# Mutational analysis of a minibinder against ribosomal protein uL6

The target is the large ribosomal subunit protein uL6 from Bacillota.

Target sequence: MSRIGFKPVVLPEGVSVEIGESVVTVKGPKGELSVAYPSTVSVEVKDGKELVCHRKDEEIRTLEMHGTVRANIANAVKGVHEGFVKELEISGIGYRCEMRGTSLVLHVGFSHEVVVAPLDGVKITAKDETHIAVEGIDKQKVGQTAALIHDTKRPEPYGGKGIKYKGEVIIRKEGKRAAATSKK

Starting binder sequence: GSEYEELKRKFREFLEERGRTITEIQEAFIALIRELPPEITSEALLRFNKAMLAVHRGELPLEDVYEAVFGQ

Structure prediction before any mutation:
């Protein structure tokens, strides 16, 4: 028996689902998300407490979609219940950020300001000039928005100047025959 | 829709004006997409964000931004 296909998604208090023909609507205290699923996967709710995904055949594509649908629903449940947050930090003298309406403005060494608009349903907060929070109920959209901020000025190999994810290990480049080591 | 095509036309006209800064282009695009539902603008925003990363890095000239966003 497939272990991935049998793991139910626990529906915490305040989260409900509506199972449509090709879409699961997940509702919770932070909002609502929809997850599409193919006809080769079926979805059911047991006792209003757990959601279980089943596959209708053993084809490789169906096995892949079965796992993907379950993962997407699990992320939607977590998103509408507690949300997702990515935090970023700016390092470097003169590097800073600020809010301009709902958009983030980055001053990170270019000859111009960089303006980043969040994806729909995502909120960017400049907690101060060097700390950024990206939050929302859609895990993928939060990740994409955070990646855009991060990729605007990735940390420099020397000195670590730039934008990093909170807790990111900065990879230093080997300059010559020195024994200095990067773990990545 | 015709509203989306008008957005494209307005942005093209803005890009063709001389003296516009990169920041002004970013803010003009953001202002234009906010006039329309995200269901019809979300792809353009994703493509704009990627194009502007390339512009910031000197990998894409400003005159190519329109095609990078709305081409295809």

Every structure and every effect on binding described here is predicted by computation, and none has been measured.

## The target strand and the loop before it

The first mutation, Q26E, appears strongly detrimental to predicted binding. In the starting design, Gln26 on binder helix 2 rests against target Val115 and hydrogen-bonds to the backbone of Glu113 and Val115. The variant yields no reliable model of the complex. Glutamate has nearly the shape of glutamine, but it cannot donate a hydrogen bond and would bring negative charge close to target Glu113, and either difference could account for the loss.

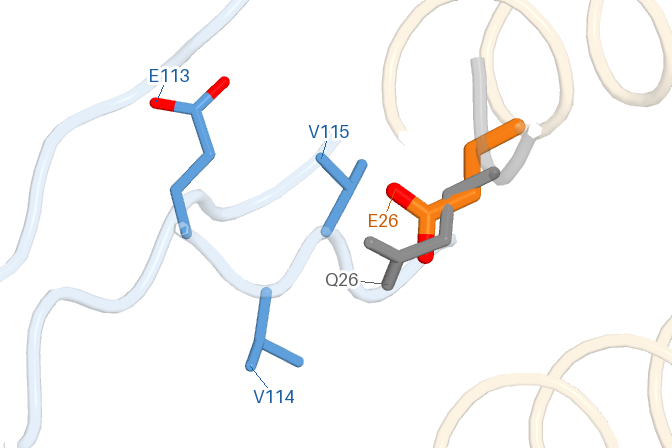
Q26E beside target Glu113, Val114 and Val115, with the old side chain in gray, the new one in orange and target residues in blue. These views use one predicted model apiece and draw its polar contacts as dashes; the description keeps to bonds found in a majority of the models.

Predicted binding to the target under H56Y is severely impaired. His56, on binder helix 3, lies against target Phe110 and Val114 and forms a hydrogen bond with His112. With tyrosine in its place, the binder cannot be positioned with confidence. The larger ring presumably cannot reproduce the hydrogen-bond geometry of histidine.

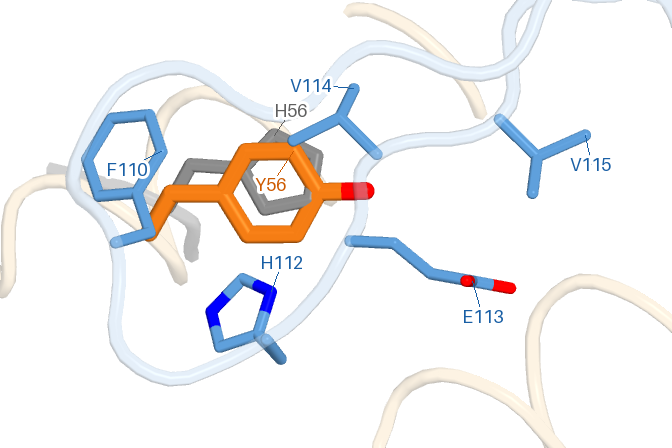
H56Y with target Phe110, His112 and Val114.

## Helix 3 along the target's helix and loops

When L53G is introduced into the best design so far, still the starting sequence, modelled binding is greatly weakened. Binder Leu53 sits against Leu148, Asp151 and Thr152 of a target helix, whereas the variant has no well-defined bound arrangement. Glycine removes the side chain that covers this surface and also tends to destabilize helices, and both effects may contribute.

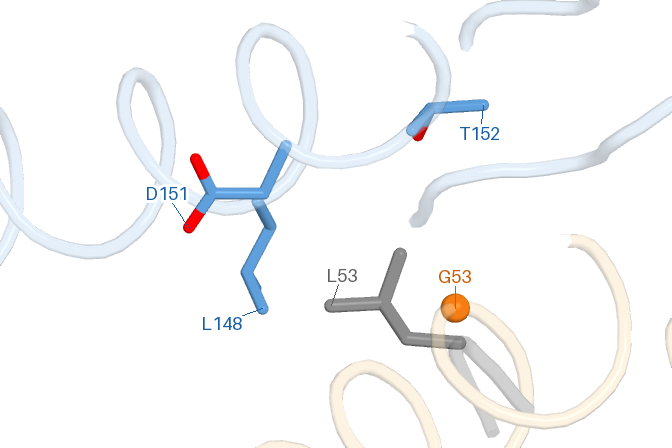
L53G with target Leu148, Asp151 and Thr152.

Relative to the starting design, L45F is expected to bind far worse. Binder Leu45 makes a hydrophobic contact with Leu119 in a target loop. The phenylalanine complex is too uncertain for its contacts to be read, but the result suggests that hydrophobicity alone is insufficient and that a broad, rigid ring fits this space poorly.

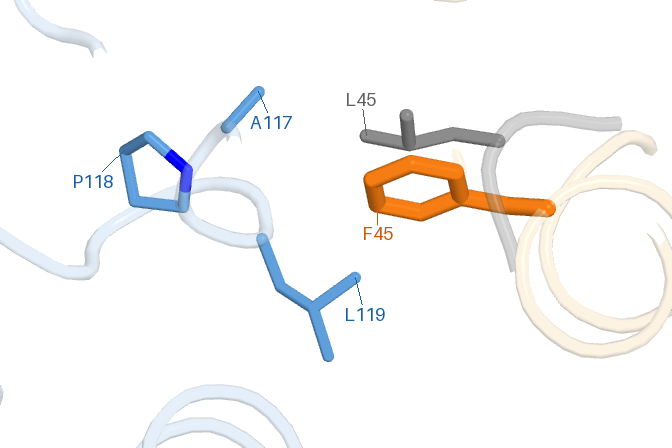
L45F with target Ala117, Pro118 and Leu119.

L53I appears detrimental to computed binding. Isoleucine keeps the contact that leucine makes with target Leu148 but no longer reaches Asp151 or Thr152. Elsewhere, binder Asn49 gains a hydrogen bond to the backbone of target Ala117, and binder His56 settles against target His112, without offsetting the loss. Leucine branches farther from the backbone than isoleucine does, which probably lets it cover more of the target helix.

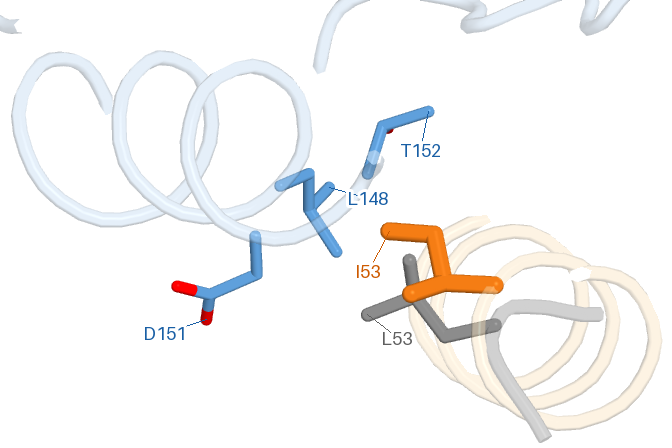
L53I with target Leu148, Asp151 and Thr152.

Binding under S42Q is predicted to improve. Binder Ser42 has no persistent contact with the target, whereas glutamine lies against target Leu119 and Asp120 and hydrogen-bonds to the Asp120 backbone. The longer polar side chain seems to bridge a gap that serine cannot span. This variant becomes the best design so far.

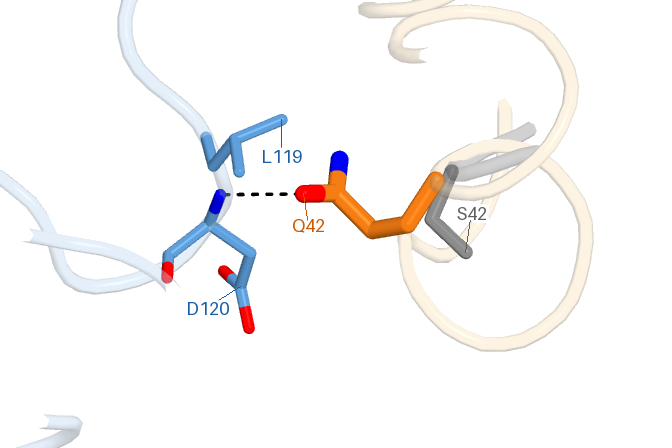
S42Q with target Leu119 and Asp120.

When R57Y is introduced into the design carrying S42Q, predicted binding is improved. Binder Arg57 hydrogen-bonds to the backbone of target Asp151, but it also holds a positive charge near target Arg154. Tyrosine instead lies against target Phe110 and Thr152 and bonds to the Thr152 backbone. Relief of repulsion and new aromatic packing are both plausible causes, and this variant does not separate them. R57Y is carried forward with S42Q.

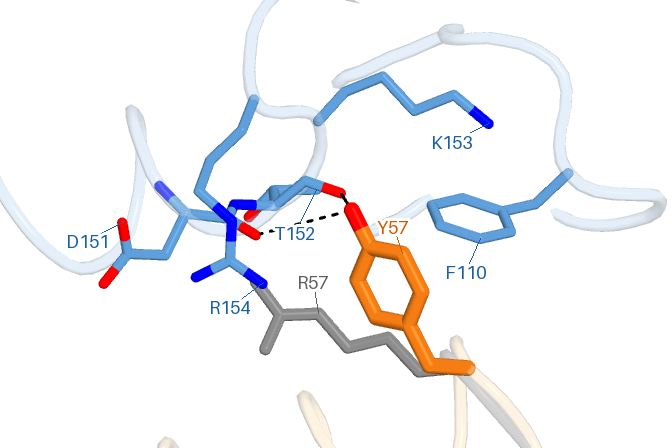
R57Y with target Phe110, Asp151, Thr152 and Arg154.

Relative to the best design so far, L53P is predicted to bind far worse. In this background binder Leu53 contacts target Asp151 and Thr152, and with proline no dependable complex emerges. Proline lacks the backbone amide hydrogen that a helix relies on, so it probably distorts helix 3 in addition to removing the leucine contacts.

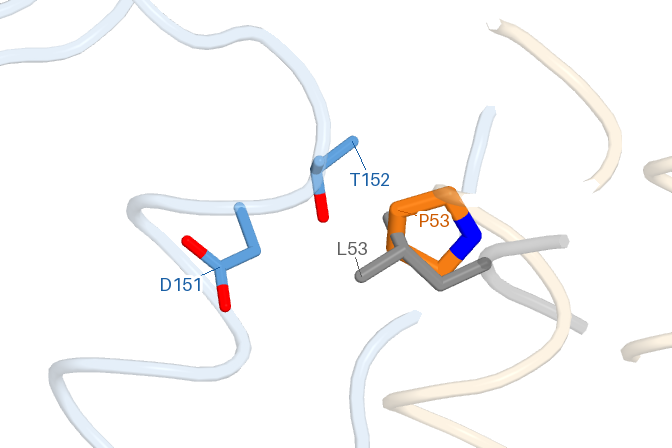
L53P with target Asp151 and Thr152.

In the predictions, L46Y appears detrimental to binding. Binder Leu46 touches target Leu119, while tyrosine meets Gln144 instead. Exchanging a contact between aliphatic side chains for one between a bulky ring and a polar residue may give poorer hydrophobic packing. Leu46 is retained.

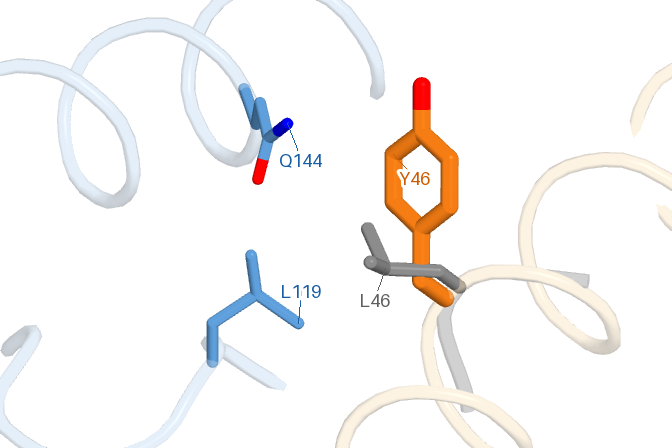
L46Y with target Leu119 and Gln144.

## The target segment from Phe110 to Ala117

Modelled binding under I22M is impaired. At this position on binder helix 2, isoleucine and methionine both contact target His112, but in the variant the neighbouring binder residue Thr23 loses its hydrogen bond to the backbone of target Glu113. The longer, more flexible side chain may shift the helix enough to disturb that bond.

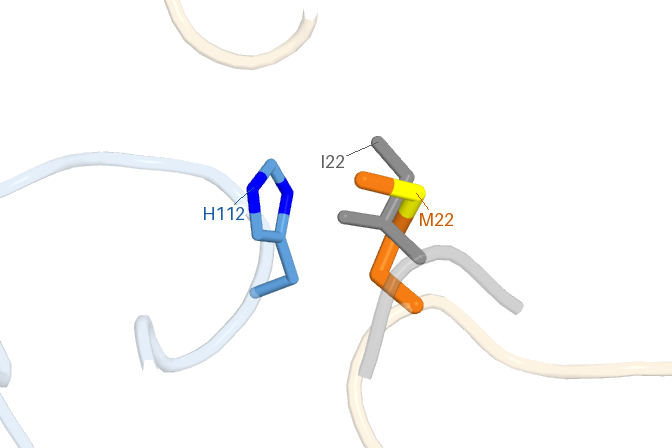
I22M with target His112.

When I30F is introduced into the best design so far, computed binding is weakened. Phenylalanine on helix 2 meets target Val115 and Ala117, just as isoleucine does. However, binder Gln26 loses its hydrogen bond to the backbone of target Glu113, and binder Gln42 no longer rests against target Asp120. A likely reading is that the ring is accommodated only by displacing the binder, at a cost to both helices.

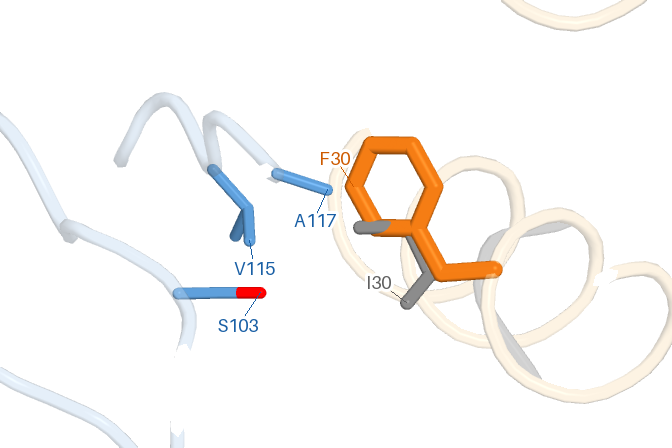
I30F with target Ser103, Val115 and Ala117.

Relative to the design carrying S42Q and R57Y, the H56Y variant is expected to bind worse. In this background the complex can be interpreted: tyrosine keeps the contacts with target Phe110 and Val114, and it touches His112 but lacks the hydrogen bond that histidine makes to it. This supports the inference that additional ring surface cannot replace a well-placed polar interaction here.

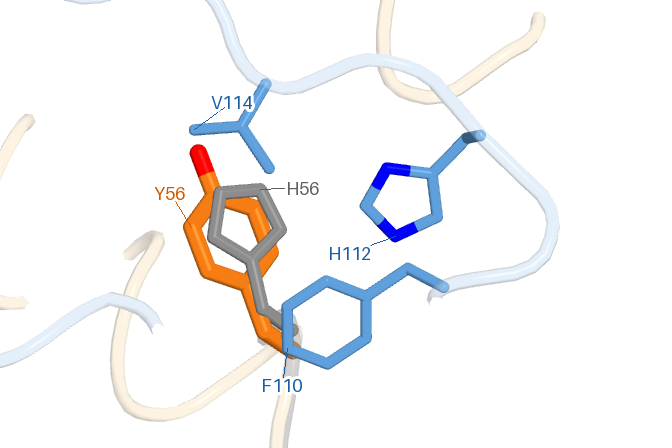
H56Y with target Phe110, His112 and Val114.

## The surface between target Ala117 and Leu148

N49L appears highly detrimental to modelled binding. Asn49 on binder helix 3 lies against target Leu148, while the leucine variant cannot be placed reliably on the target. Although Leu148 is hydrophobic, the backbone of target Ala117 is also nearby, and leucine might cover its polar groups without offering them a partner.

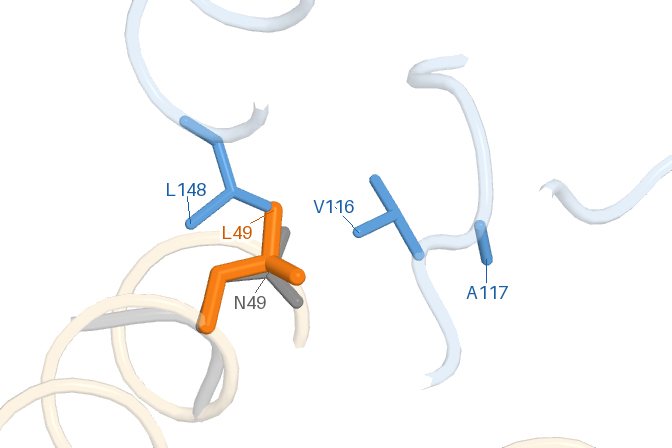
N49L, laid onto the earlier design's pose, with target Val116, Ala117 and Leu148.

Predicted binding under N49Q is improved. Glutamine keeps the contact that asparagine makes with target Leu148, and it also reaches Ala117 and hydrogen-bonds to its backbone. Binder Leu46 meanwhile moves from target Leu119 to Leu148. The extra methylene probably brings the amide within comfortable reach of the backbone, and the contrast with leucine suggests that the polar tip matters. N49Q joins S42Q and R57Y in the best design so far.

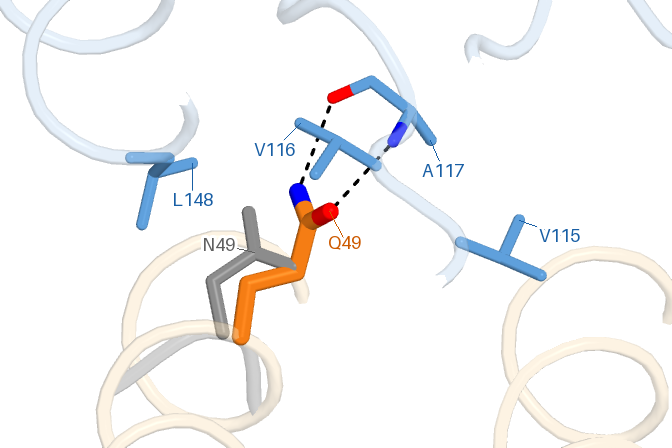
N49Q with target Val115, Val116, Ala117 and Leu148.

## The loop residues Leu119 and His112 of the target

When L45D is introduced into this design, predicted binding is sharply weakened. Where binder Leu45 sits against target Leu119, aspartate only grazes it. Binder Gln42 also loses its packing and backbone hydrogen bond with target Asp120, and binder Leu46 loses a contact with target Gln144. A short, charged side chain is a poor partner for leucine, and the surrounding interface seems to loosen as a result. Together with L45F, this points to a need for both nonpolar character and suitable shape.

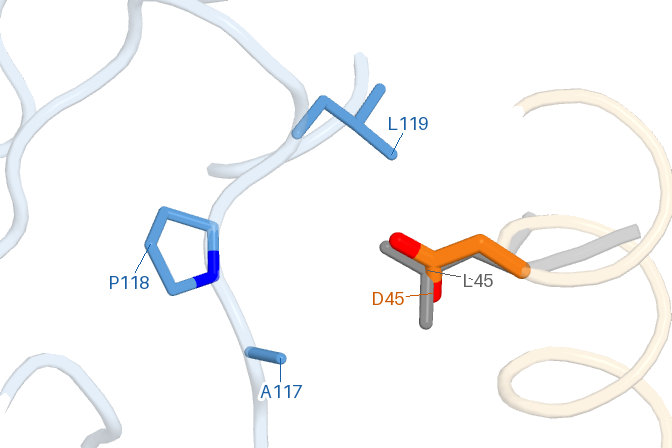
L45D with target Ala117, Pro118 and Leu119.

Relative to the best design so far, I22V is predicted to bind about equally well. Valine preserves the contact of binder Ile22 with target His112, so the additional carbon of isoleucine seems dispensable. Given the result with methionine, a compact, β-branched shape may be what suits this position. The mutation is not carried forward.

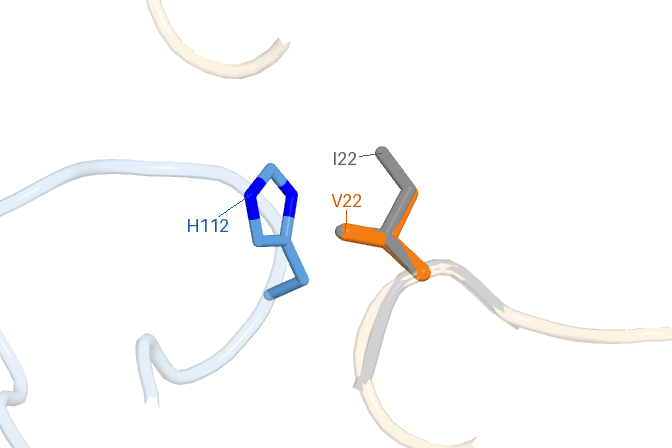
I22V with target His112.

## The interface as a whole

The best design overall carries S42Q, N49Q and R57Y, all on helix 3. It is predicted to bind far better than the starting design, and its interface is modelled with confidence.

Final binder sequence: GSEYEELKRKFREFLEERGRTITEIQEAFIALIRELPPEITQEALLRFQKAMLAVHYGELPLEDVYEAVFGQ

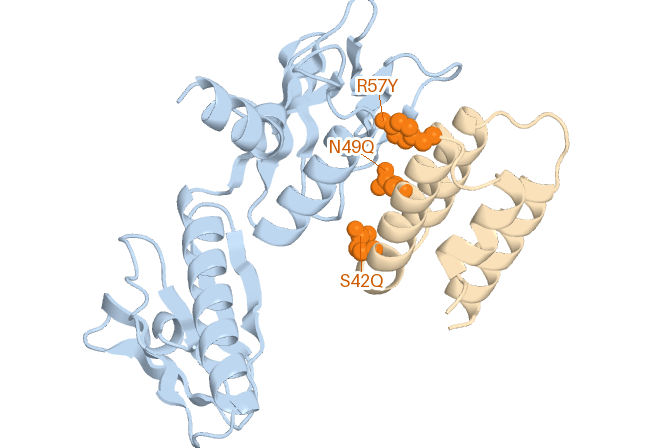
The final complex, with the target in pale blue, the binder in pale orange and the side chains that differ from the start as orange spheres.

The predictions favor a binder whose polar side chains reach the target's exposed backbone. Glutamine serves this purpose at binder position 26, facing target Glu113 and Val115, at position 42, facing Asp120, and at position 49, facing Ala117. At position 57, tyrosine is preferred to arginine, bonding to the backbone of target Thr152 and covering Phe110. At position 56, histidine, which bonds to target His112, is preferred to tyrosine. Binder Thr23, Glu27 and Arg34 add polar contacts with target Glu113, Arg100 and Thr102, respectively, although no variant tests their importance.

Between these polar contacts, the predictions favor aliphatic side chains of moderate size: leucine at binder position 45 against target Leu119, leucine at 46 and 53 against the target helix, isoleucine at 30, and isoleucine or valine at 22. They disfavor the aromatic replacements tried at 30, 45 and 46, acidic residues at 26 and 45, methionine at 22, leucine in place of the amide at 49, and glycine, proline or isoleucine at 53.